# Refining a minibinder against a zinc-binding dehydrogenase

The target was a zinc-binding dehydrogenase from Actinomycetes.

Target sequence: MTTFGWNGAWAALRAVDTTHLAEIPADADLGAAATIPIAAGTALAALNRIGPLLGRRVLVTGATGGVGRFAVQLARLGGADVTAVTGNPGRNGDMLRDLGASEVVTTPGGTAAMGAVDGVVETVGGPTLVESFATLGRDGTLVAVGSASQKPATFAPDAFLSRPGQDNRSIATFFMPEAADIARGMGWLAQAAADGRIDPGIAWCSGWEDLGDAVSRLRERRLGGKAVATVDLPGVQED

Starting binder sequence: RISLEARARNFDPRPAIVLDDDDDNLTVVFRFERRGRTELLFFSVPLDEDNVDVVAYLDDDDDDDAVFAFRLRLTRD

The predicted pose of the binder on its target:
């Protein structure tokens, strides 16, 4: 990467590689398509890591978050029976059921028995990750895609001992820039959003000039979904 | 107070900024047309940074040395 001057002086350069490019349908709406690259791509890649979804039972933690709400919808679309975990099922339960959750609980061990799920999309980390691992059945995979809690995951000494119905469980890490099939999935996700097969959860949509309002809502925990701000740039500038 | 400058050679960038309520990052997304295809270019930028300068090369299509550059400024008050 060479440093490129803008108005003659640039203090920092961030490298971009081709994994940050995705082909989308020509007629895709920018607002909906813009919600796809990170959150929806992460959800799709995590679910692909879990394996075939048809007839499977999937747990999604942090289900109202950016990744989580896509994971609920995509898992359901893939044929899974989805349990969504949220700290506030009274407030979020109806929305999560509308997105495809068959069950909404406050903790991974809520109504689910040990060994009850075949895969976990784990976005919270810490104690939630530990509890979610305990719900995995035979051959189940937990994909750790985030750590919103910022708390350590501490396992009891017997946490990895196999019990009947729980052999061969795994925890997989996730790193978006190294996910091999992200680009291919992006086009499909953009089309699915455009067709209304998935709902990006846009709670705020306005022009760039209003973005400060969206940031304020985020910091005050009043956003309730995604904010999308569009920009009317002055056009392509020549050197 | 947030400002964005973007320049692209051979492109007409139309950016969108996405915030999630559980993420400390902005995602900056540019839609553009190249060689008959519609493509997204996307970057993740921490919310705690005041300035972000990005220059991207689209690798190695023959005489296409397209450079895409943007500067995002977050002013806190």
């Amino acid at each position: 990467m060479t440093t490129f001057g803008w108005n003659g002086a640039w203090a920092a350069l961030r490298a971009v590689d081709t994994t940050h490019l995705a082909e989308i349908p020509a007629d895709a709406d920018l607002g909906a398509a813009a919600t796809i690259p990170i959150a929806a791509g992460t959800a799709l890649a995590a679910l692909n890591r879990i394996g075939p979804l048809l007839g499977r039972r999937v747990l999604v933690t942090g289900a109202t978050g950016g990744v989580g709400r896509f994971a609920v919808q995509l898992a359901r679309l893939g044929g899974a029976d989805v349990t969504a975990v949220t700290g506030n099922p009274g407030r979020n339960g109806d929305m999560l059921r509308d997105l495809g959750a068959s069950e909404v609980v406050t903790t991974p061990g809520g109504t689910a028995a040990m060994g009850a799920v075949d895969g976990v999309v784990e976005t919270v980390g810490g104690p939630t990750l530990v509890e979610s691992f305990a719900t995995l059945g035979r051959d189940g995979t937990l994909v750790a895609v985030g750590s919103a809690s910022q708390k350590p995951a501490t396992f009891a000494p017997d946490a990895f001992l196999s019990r009947p119905g729980q052999d061969n469980r795994s925890i997989a890490t996730f790193f978006m820039p190294e996910a091999a099939d992200i680009a291919r999935g992006m086009g499909w996700l953009a089309q699915a959003a455009a067709d209304g097969r998935i709902d990006p959860g846009i709670a705020w949509c306005s022009g760039w000039e209003d973005l400060g309002d969206a940031v304020s809502r985020l910091r005050e925990r009043r956003l309730g979904g995604k904010a999308v701000a569009t920009v009317d740039l002055p056009g392509v500038q020549e050197d | 107070r947030i400002s964005l400058e973007a320049r692209a050679r051979n492109f007409d960038p139309r950016p969108a900024i996405v915030l999630d309520d559980d993420d400390d990052n902005l995602t900056v997304v540019f839609r553009f047309e190249r060689r008959g295809r519609t493509e997204l270019l996307f970057f993740s930028v921490p919310l705690d940074e005041d300035n972000v300068d990005v220059v991207a090369y689209l690798d190695d299509d023959d005489d296409d040395d397209a450079v895409f550059a943007f500067r995002l400024r977050l002013t806190r008050d």

All structures and binding outcomes described here were computed, and none was measured experimentally.

## The binder's strands and the target's aromatic residues

The first variant carried R7K/I17K. Binder Arg7 had rested against target Trp6 and Gln237, while Ile17 lay on target Trp208 and Leu211 and paired its backbone with Ala229. The variant was predicted to impair binding, so the starting design remained the baseline. It could not be placed reliably on the target. A charged lysine probably suited the hydrophobic site of Ile17 poorly, although neither substitution was tested alone.

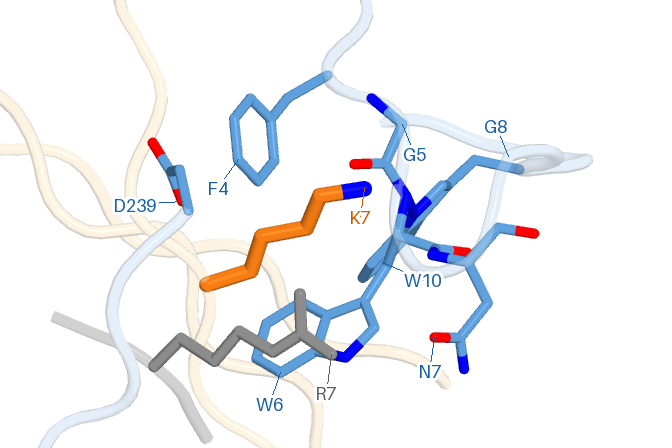
R7K, with the variant laid onto the earlier pose, showing the old side chain in gray, the new in orange and target residues, including Phe4, Trp6 and Trp10, in blue. Throughout, dashed lines are the polar contacts of just the one model drawn; the text counts only contacts that most of the models share.

In A8S/E49M, the binder's Ala8 had only grazed target Val236, and Glu49 had no consistent partner. Predicted binding was essentially unchanged, and the baseline stayed. The variant's placement was too uncertain to assign new contacts.

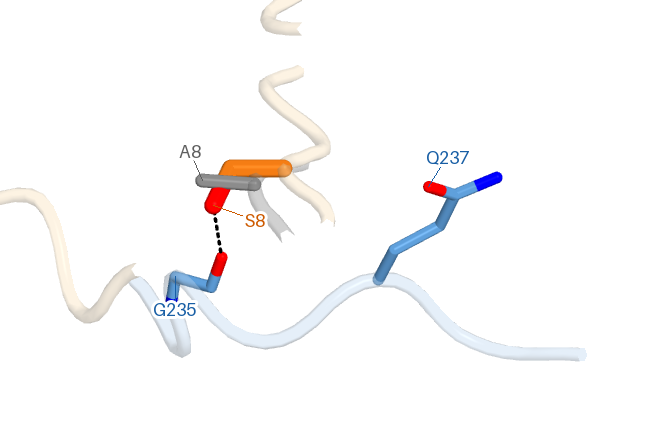
A8S with target Gly235 and Gln237.

R37H/A56Y replaced an arginine lying against target Glu23 and an alanine that brushed target Val16. This pair was predicted to leave binding about the same and was not kept. Binder His37 hydrogen-bonded to Glu23, Tyr56 settled against Val16, and Tyr57 reached target Met1, yet these added contacts brought no clear benefit.

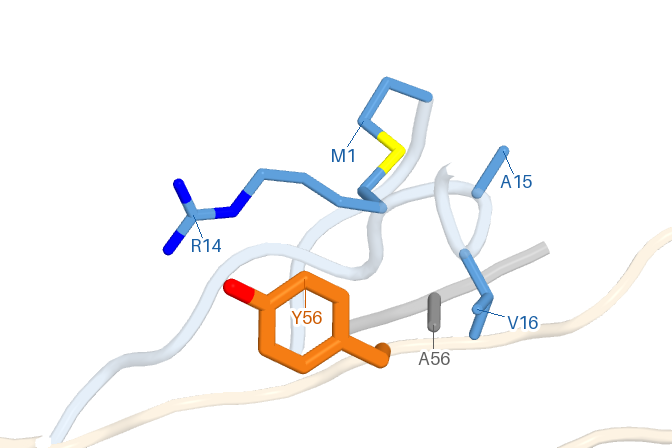
A56Y with target Met1, Arg14, Ala15 and Val16.

P13A/R31Q/F42W altered three strand positions. Binder Pro13 had skimmed target Leu233 and Val236, and Arg31 had skimmed Ala28 and Leu30. Phe42 had paired its backbone with target His20 and contacted that residue, Leu21, Pro37 and Ile38. The combination was predicted to improve binding and became the baseline.

Trp42 kept the backbone pairing and extended to target Ala22 and Met186, though it no longer met Ile38 in this model. Gln31 lay against target Ile24 and Leu30 and hydrogen-bonded to the Ala28 backbone, while Ala13 remained peripheral. The larger ring may have filled its hydrophobic site better, but the credit could not be divided among the three.

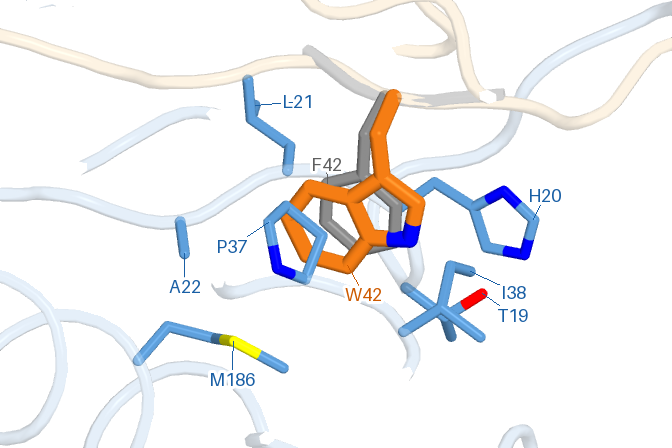
F42W with target His20, Leu21, Ala22, Pro37, Ile38 and Met186.

P15A changed a proline in the binder's second strand that had sat against target Val231 and Leu233. This lone substitution was predicted to improve binding and was carried forward. Ala15 touched target Trp208 and Leu233 and made a backbone hydrogen bond with Val231, a pairing also seen in the starting model. Nearby, binder Ala6 reached Trp208, Leu4 reached Leu211, and Ala8 paired with Val236. Proline lacks an amide hydrogen and restricts the backbone, so alanine probably let this strand lie more comfortably along the target.

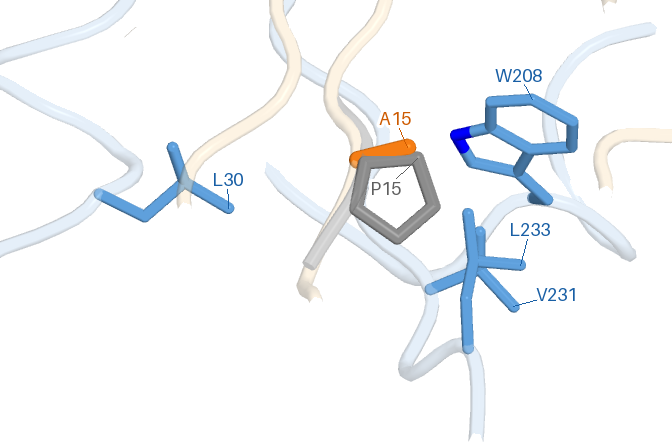
P15A with target Leu30, Trp208, Val231 and Leu233.

## Around target Leu21 and the Val215 helix

Next came R34H/Y57F. Binder Arg34 had been in light contact with target Leu21, and Tyr57 with Thr2, Val16 and Thr18. The change was predicted to impair binding and was dropped. His34 found no lasting partner, and Phe57 only brushed target Leu13, Arg14 and Ala15. Binder Arg7 and Ala69 lost target Trp6, and Arg71 lost Trp10, suggesting a disturbance beyond the substituted sites.

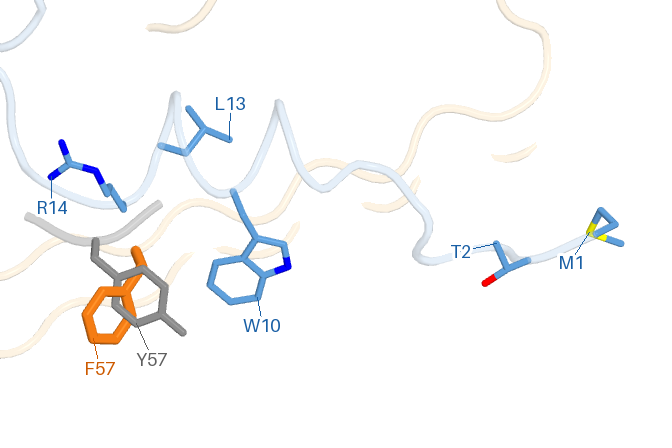
Y57F with target Met1, Thr2, Trp10, Leu13 and Arg14.

L19Y/L58F exchanged two leucines for aromatic residues. Leu19 had nestled against target Leu211, Ala214 and Val215 while pairing with Ala227, and Leu58 had touched target Leu21. Binding was predicted to be impaired, leaving the baseline in place. Tyr19 kept the pairing and Val215, but traded Leu211 and Ala214 for Leu218 and Arg219 farther along the helix. Phe58 lost Leu21. Either ring may have been too bulky for its site.

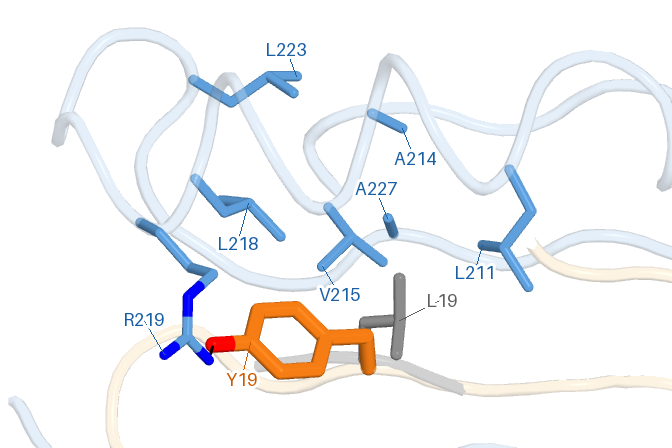
L19Y with target Leu211, Ala214, Val215, Leu218, Arg219 and Ala227.

## Beside the target's C-terminal segment

D12L replaced a binder loop aspartate that had hydrogen-bonded to the backbone of target Gly235. It was predicted to impair binding and was set aside. Leu12 merely grazed Gly235. Its side chain could not make the hydrogen bond and apparently offered little in exchange.

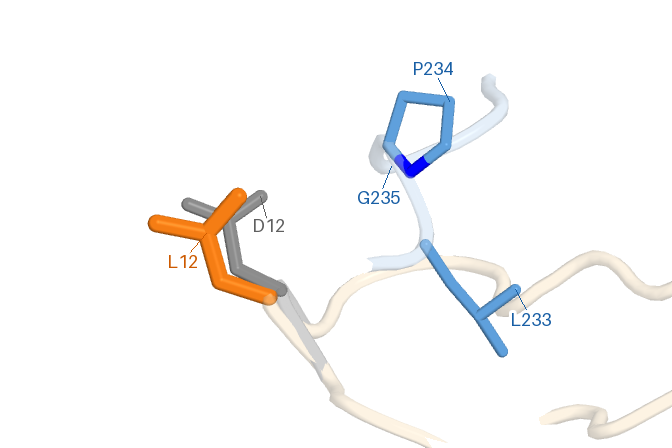
D12L with target Leu233, Pro234 and Gly235.

A8G removed the methyl group of binder Ala8, which by then touched target Leu233 and paired with Val236. The smaller residue was predicted to impair binding and was not retained. Gly8 preserved the pairing but lost Leu233, while binder Ala6 and Phe70 lost target Trp208. Glycine's flexibility may also have loosened the strand. Serine, tolerated earlier alongside E49M, had retained a side chain here.

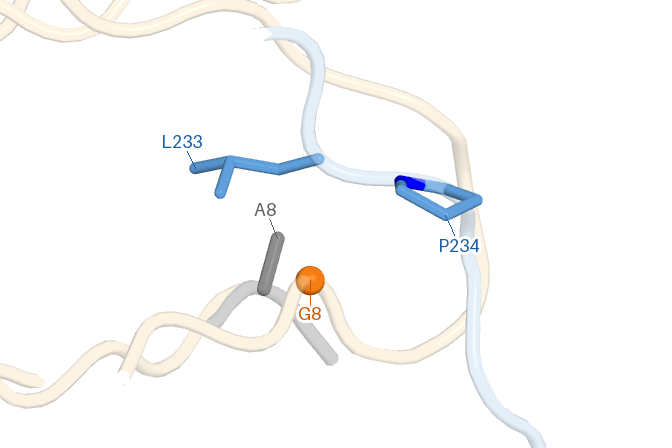
A8G with target Leu233 and Pro234.

D12P/D59P put prolines into two binder loops, replacing the Asp12 that bonded to target Gly235 and an Asp59 that skimmed target Thr18. Together they were predicted to improve binding, giving a new baseline. Pro12 rested on target Pro234 and Pro59 on Leu21, although binder Leu19 lost Val215 and Ile17 lost Leu211. The prolines may have stiffened the loops while supplying compact nonpolar surfaces. The Gly235 bond was evidently dispensable here, but Pro59 could have offset a cost at position 12.

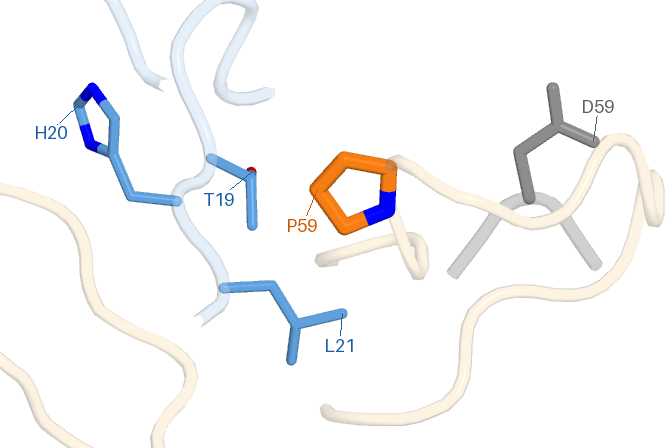
D59P, with the old binder laid onto the new pose, beside target Thr19, His20 and Leu21.

A6V/F30L changed two binder residues that touched target Leu233, with Ala6 also meeting Trp208. This variant was predicted to impair binding and was discarded. Val6 kept Leu233 but lost Trp208, Leu30 made only faint contact with Leu233, and binder Ala8 lost it altogether. Adding a branch at one site and removing a ring at the other probably upset the fit around that leucine.

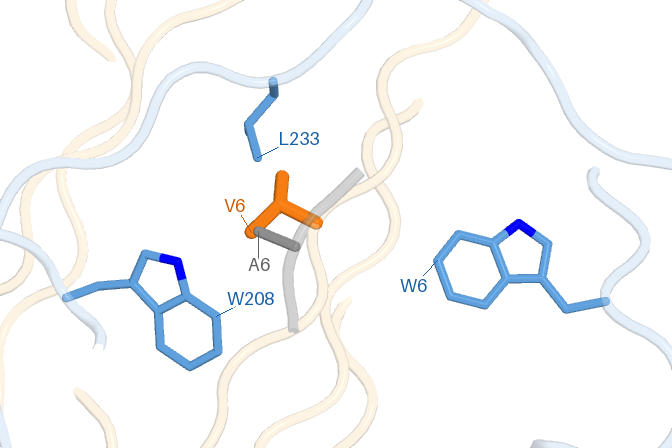
A6V with target Trp6, Trp208 and Leu233.

## The fourth strand and neighboring loops

E39F replaced a glutamate in the binder's fourth strand that had leaned on target Leu21. The substitution was predicted to impair binding, and the baseline held. Phe39 touched both Leu21 and target Glu23, but binder Pro59 lost Leu21. The ring may have crowded out the proline, though the contacts did not settle the cause.

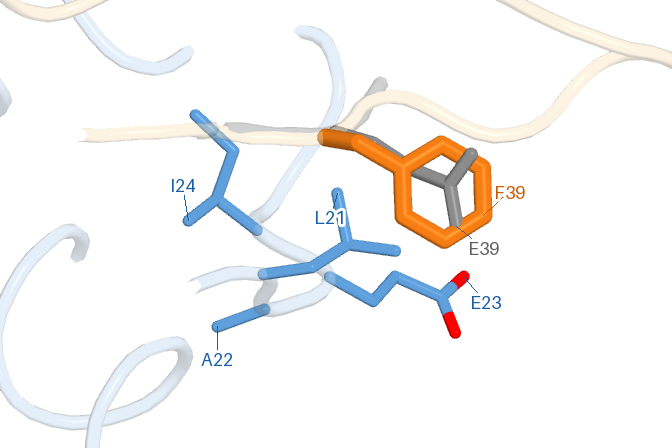
E39F with target Leu21, Ala22, Glu23 and Ile24.

In A6P/D21M/L58S, binder Ala6 had contacted target Trp208 and Leu233, Asp21 had touched Leu218 and hydrogen-bonded to the Gly224 backbone, and Leu58 had met Leu21. The trio was predicted to impair binding severely and was rejected. Pro6 lost Trp208, Ser58 lost Leu21, and Met21 lay against target Leu218 and Arg221 without the hydrogen bond. Binder Glu5 and Arg7 also lost target Trp6 and Phe4, respectively. Proline may have distorted the first strand, compounding the other losses.

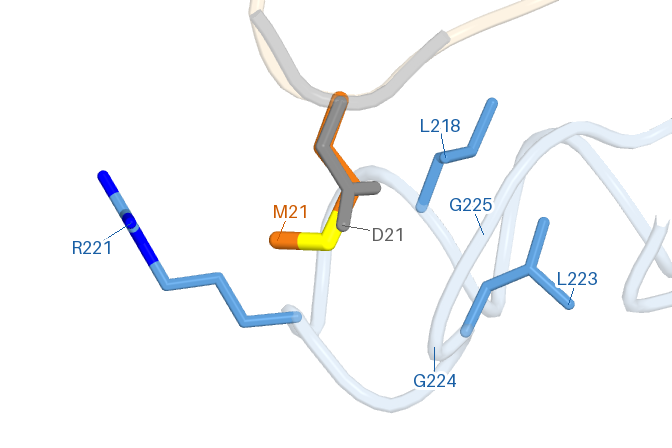
D21M with target Leu218, Arg221, Leu223, Gly224 and Gly225.

F43M/V55A altered binder Phe43, which had rested on target Val16, and Val55, which had rested on Trp10. Impaired binding was predicted, so neither was adopted. Met43 left Val16 and only brushed target Ala11, whereas Ala55 still touched Trp10. Less hydrophobic bulk, and the loss of two residues that favor strands, may have weakened this edge.

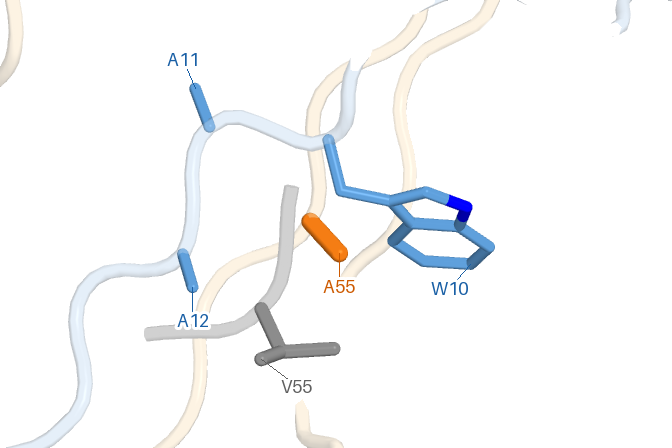
V55A with target Trp10, Ala11 and Ala12.

## The binder's N-terminus and acidic loop

R1G/D24N removed the charges of two binder side chains that had no regular contact with the target. The pair was predicted to improve binding and became the baseline. Neither new residue engaged the target. Elsewhere, binder Ile2 gained target Trp208, and Leu4 and Ala15 gained Val231, while Ala6 lost its contacts and Leu4 lost Leu211. These trades did not clearly explain the gain, and they showed that the Ala6 and Leu4 contacts lost in earlier variants were not indispensable.

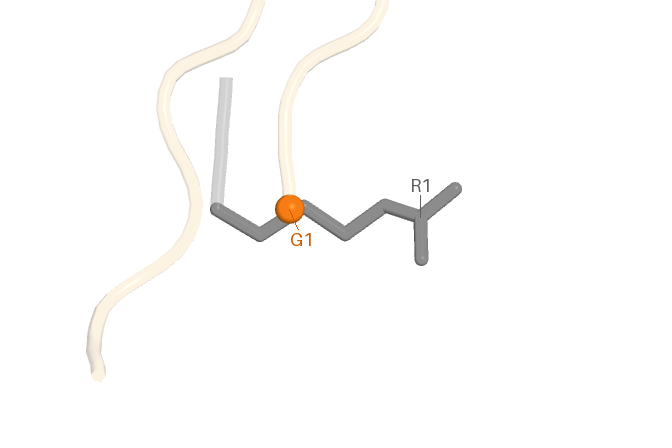
R1G, with the old binder laid onto the new pose and no target residue near enough to draw.

D20E lengthened a binder side chain that had formed a salt bridge with target Lys226. Little change in binding was predicted, and the baseline was kept. Glu20 preserved the bridge, although the pose shifted and contacts around target Trp208 and Val231 rearranged. Either acid seemed able to serve the lysine.

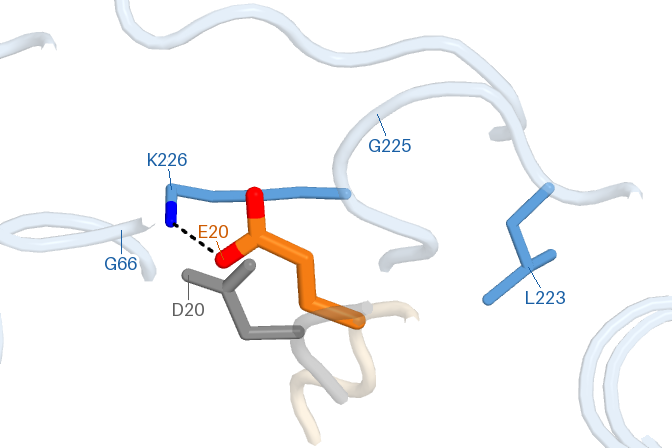
D20E with target Gly66, Leu223, Gly225 and Lys226.

## What this target wants from a binder

The best design combined R1G/D12P/P13A/P15A/D24N/R31Q/F42W/D59P. It was predicted to improve binding greatly over the start, and its interface was modelled with confidence.

Final binder sequence: GISLEARARNFPARAAIVLDDDDNNLTVVFQFERRGRTELLWFSVPLDEDNVDVVAYLPDDDDDDAVFAFRLRLTRD

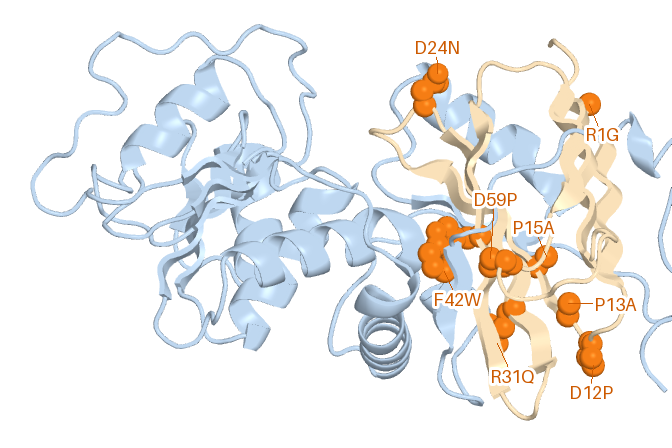
The final complex, with the target in pale blue, the binder in pale orange and side chains that differ from the start as orange spheres.

The predictions favor a binder that pairs with two target strands. Binder Ala15, Ile17 and Leu19 paired with target Val231, Ala229 and Ala227, while Thr38, Leu40 and Trp42 paired with Ile24, Ala22 and His20. Binder Val55 added backbone bonds to target Arg14 and Val16.

Along the first pairing, the models favor alanine over proline at binder position 15 and aliphatic side chains at 17 and 19, joining Ile2 and Leu4 on the target's Trp208, Leu211 and Val215 surface. Along the second, they favor a large aromatic at 42, facing target Pro37, Ile38 and Met186. Polar support came from an acid at 20 for target Lys226, and from Asp21, Asp22 and Gln31 bonding to the target's backbone. Loop prolines at 12 and 59 were favored as a pair.

The clearest things to avoid, by these predictions, are glycine at binder position 8, leucine at 12 and phenylalanine at 39, each tested alone. Combined substitutions also cautioned against charge at 17, a ring at 19, valine or proline at 6, and replacing Asp21, Phe30, Phe43, Val55 or Leu58.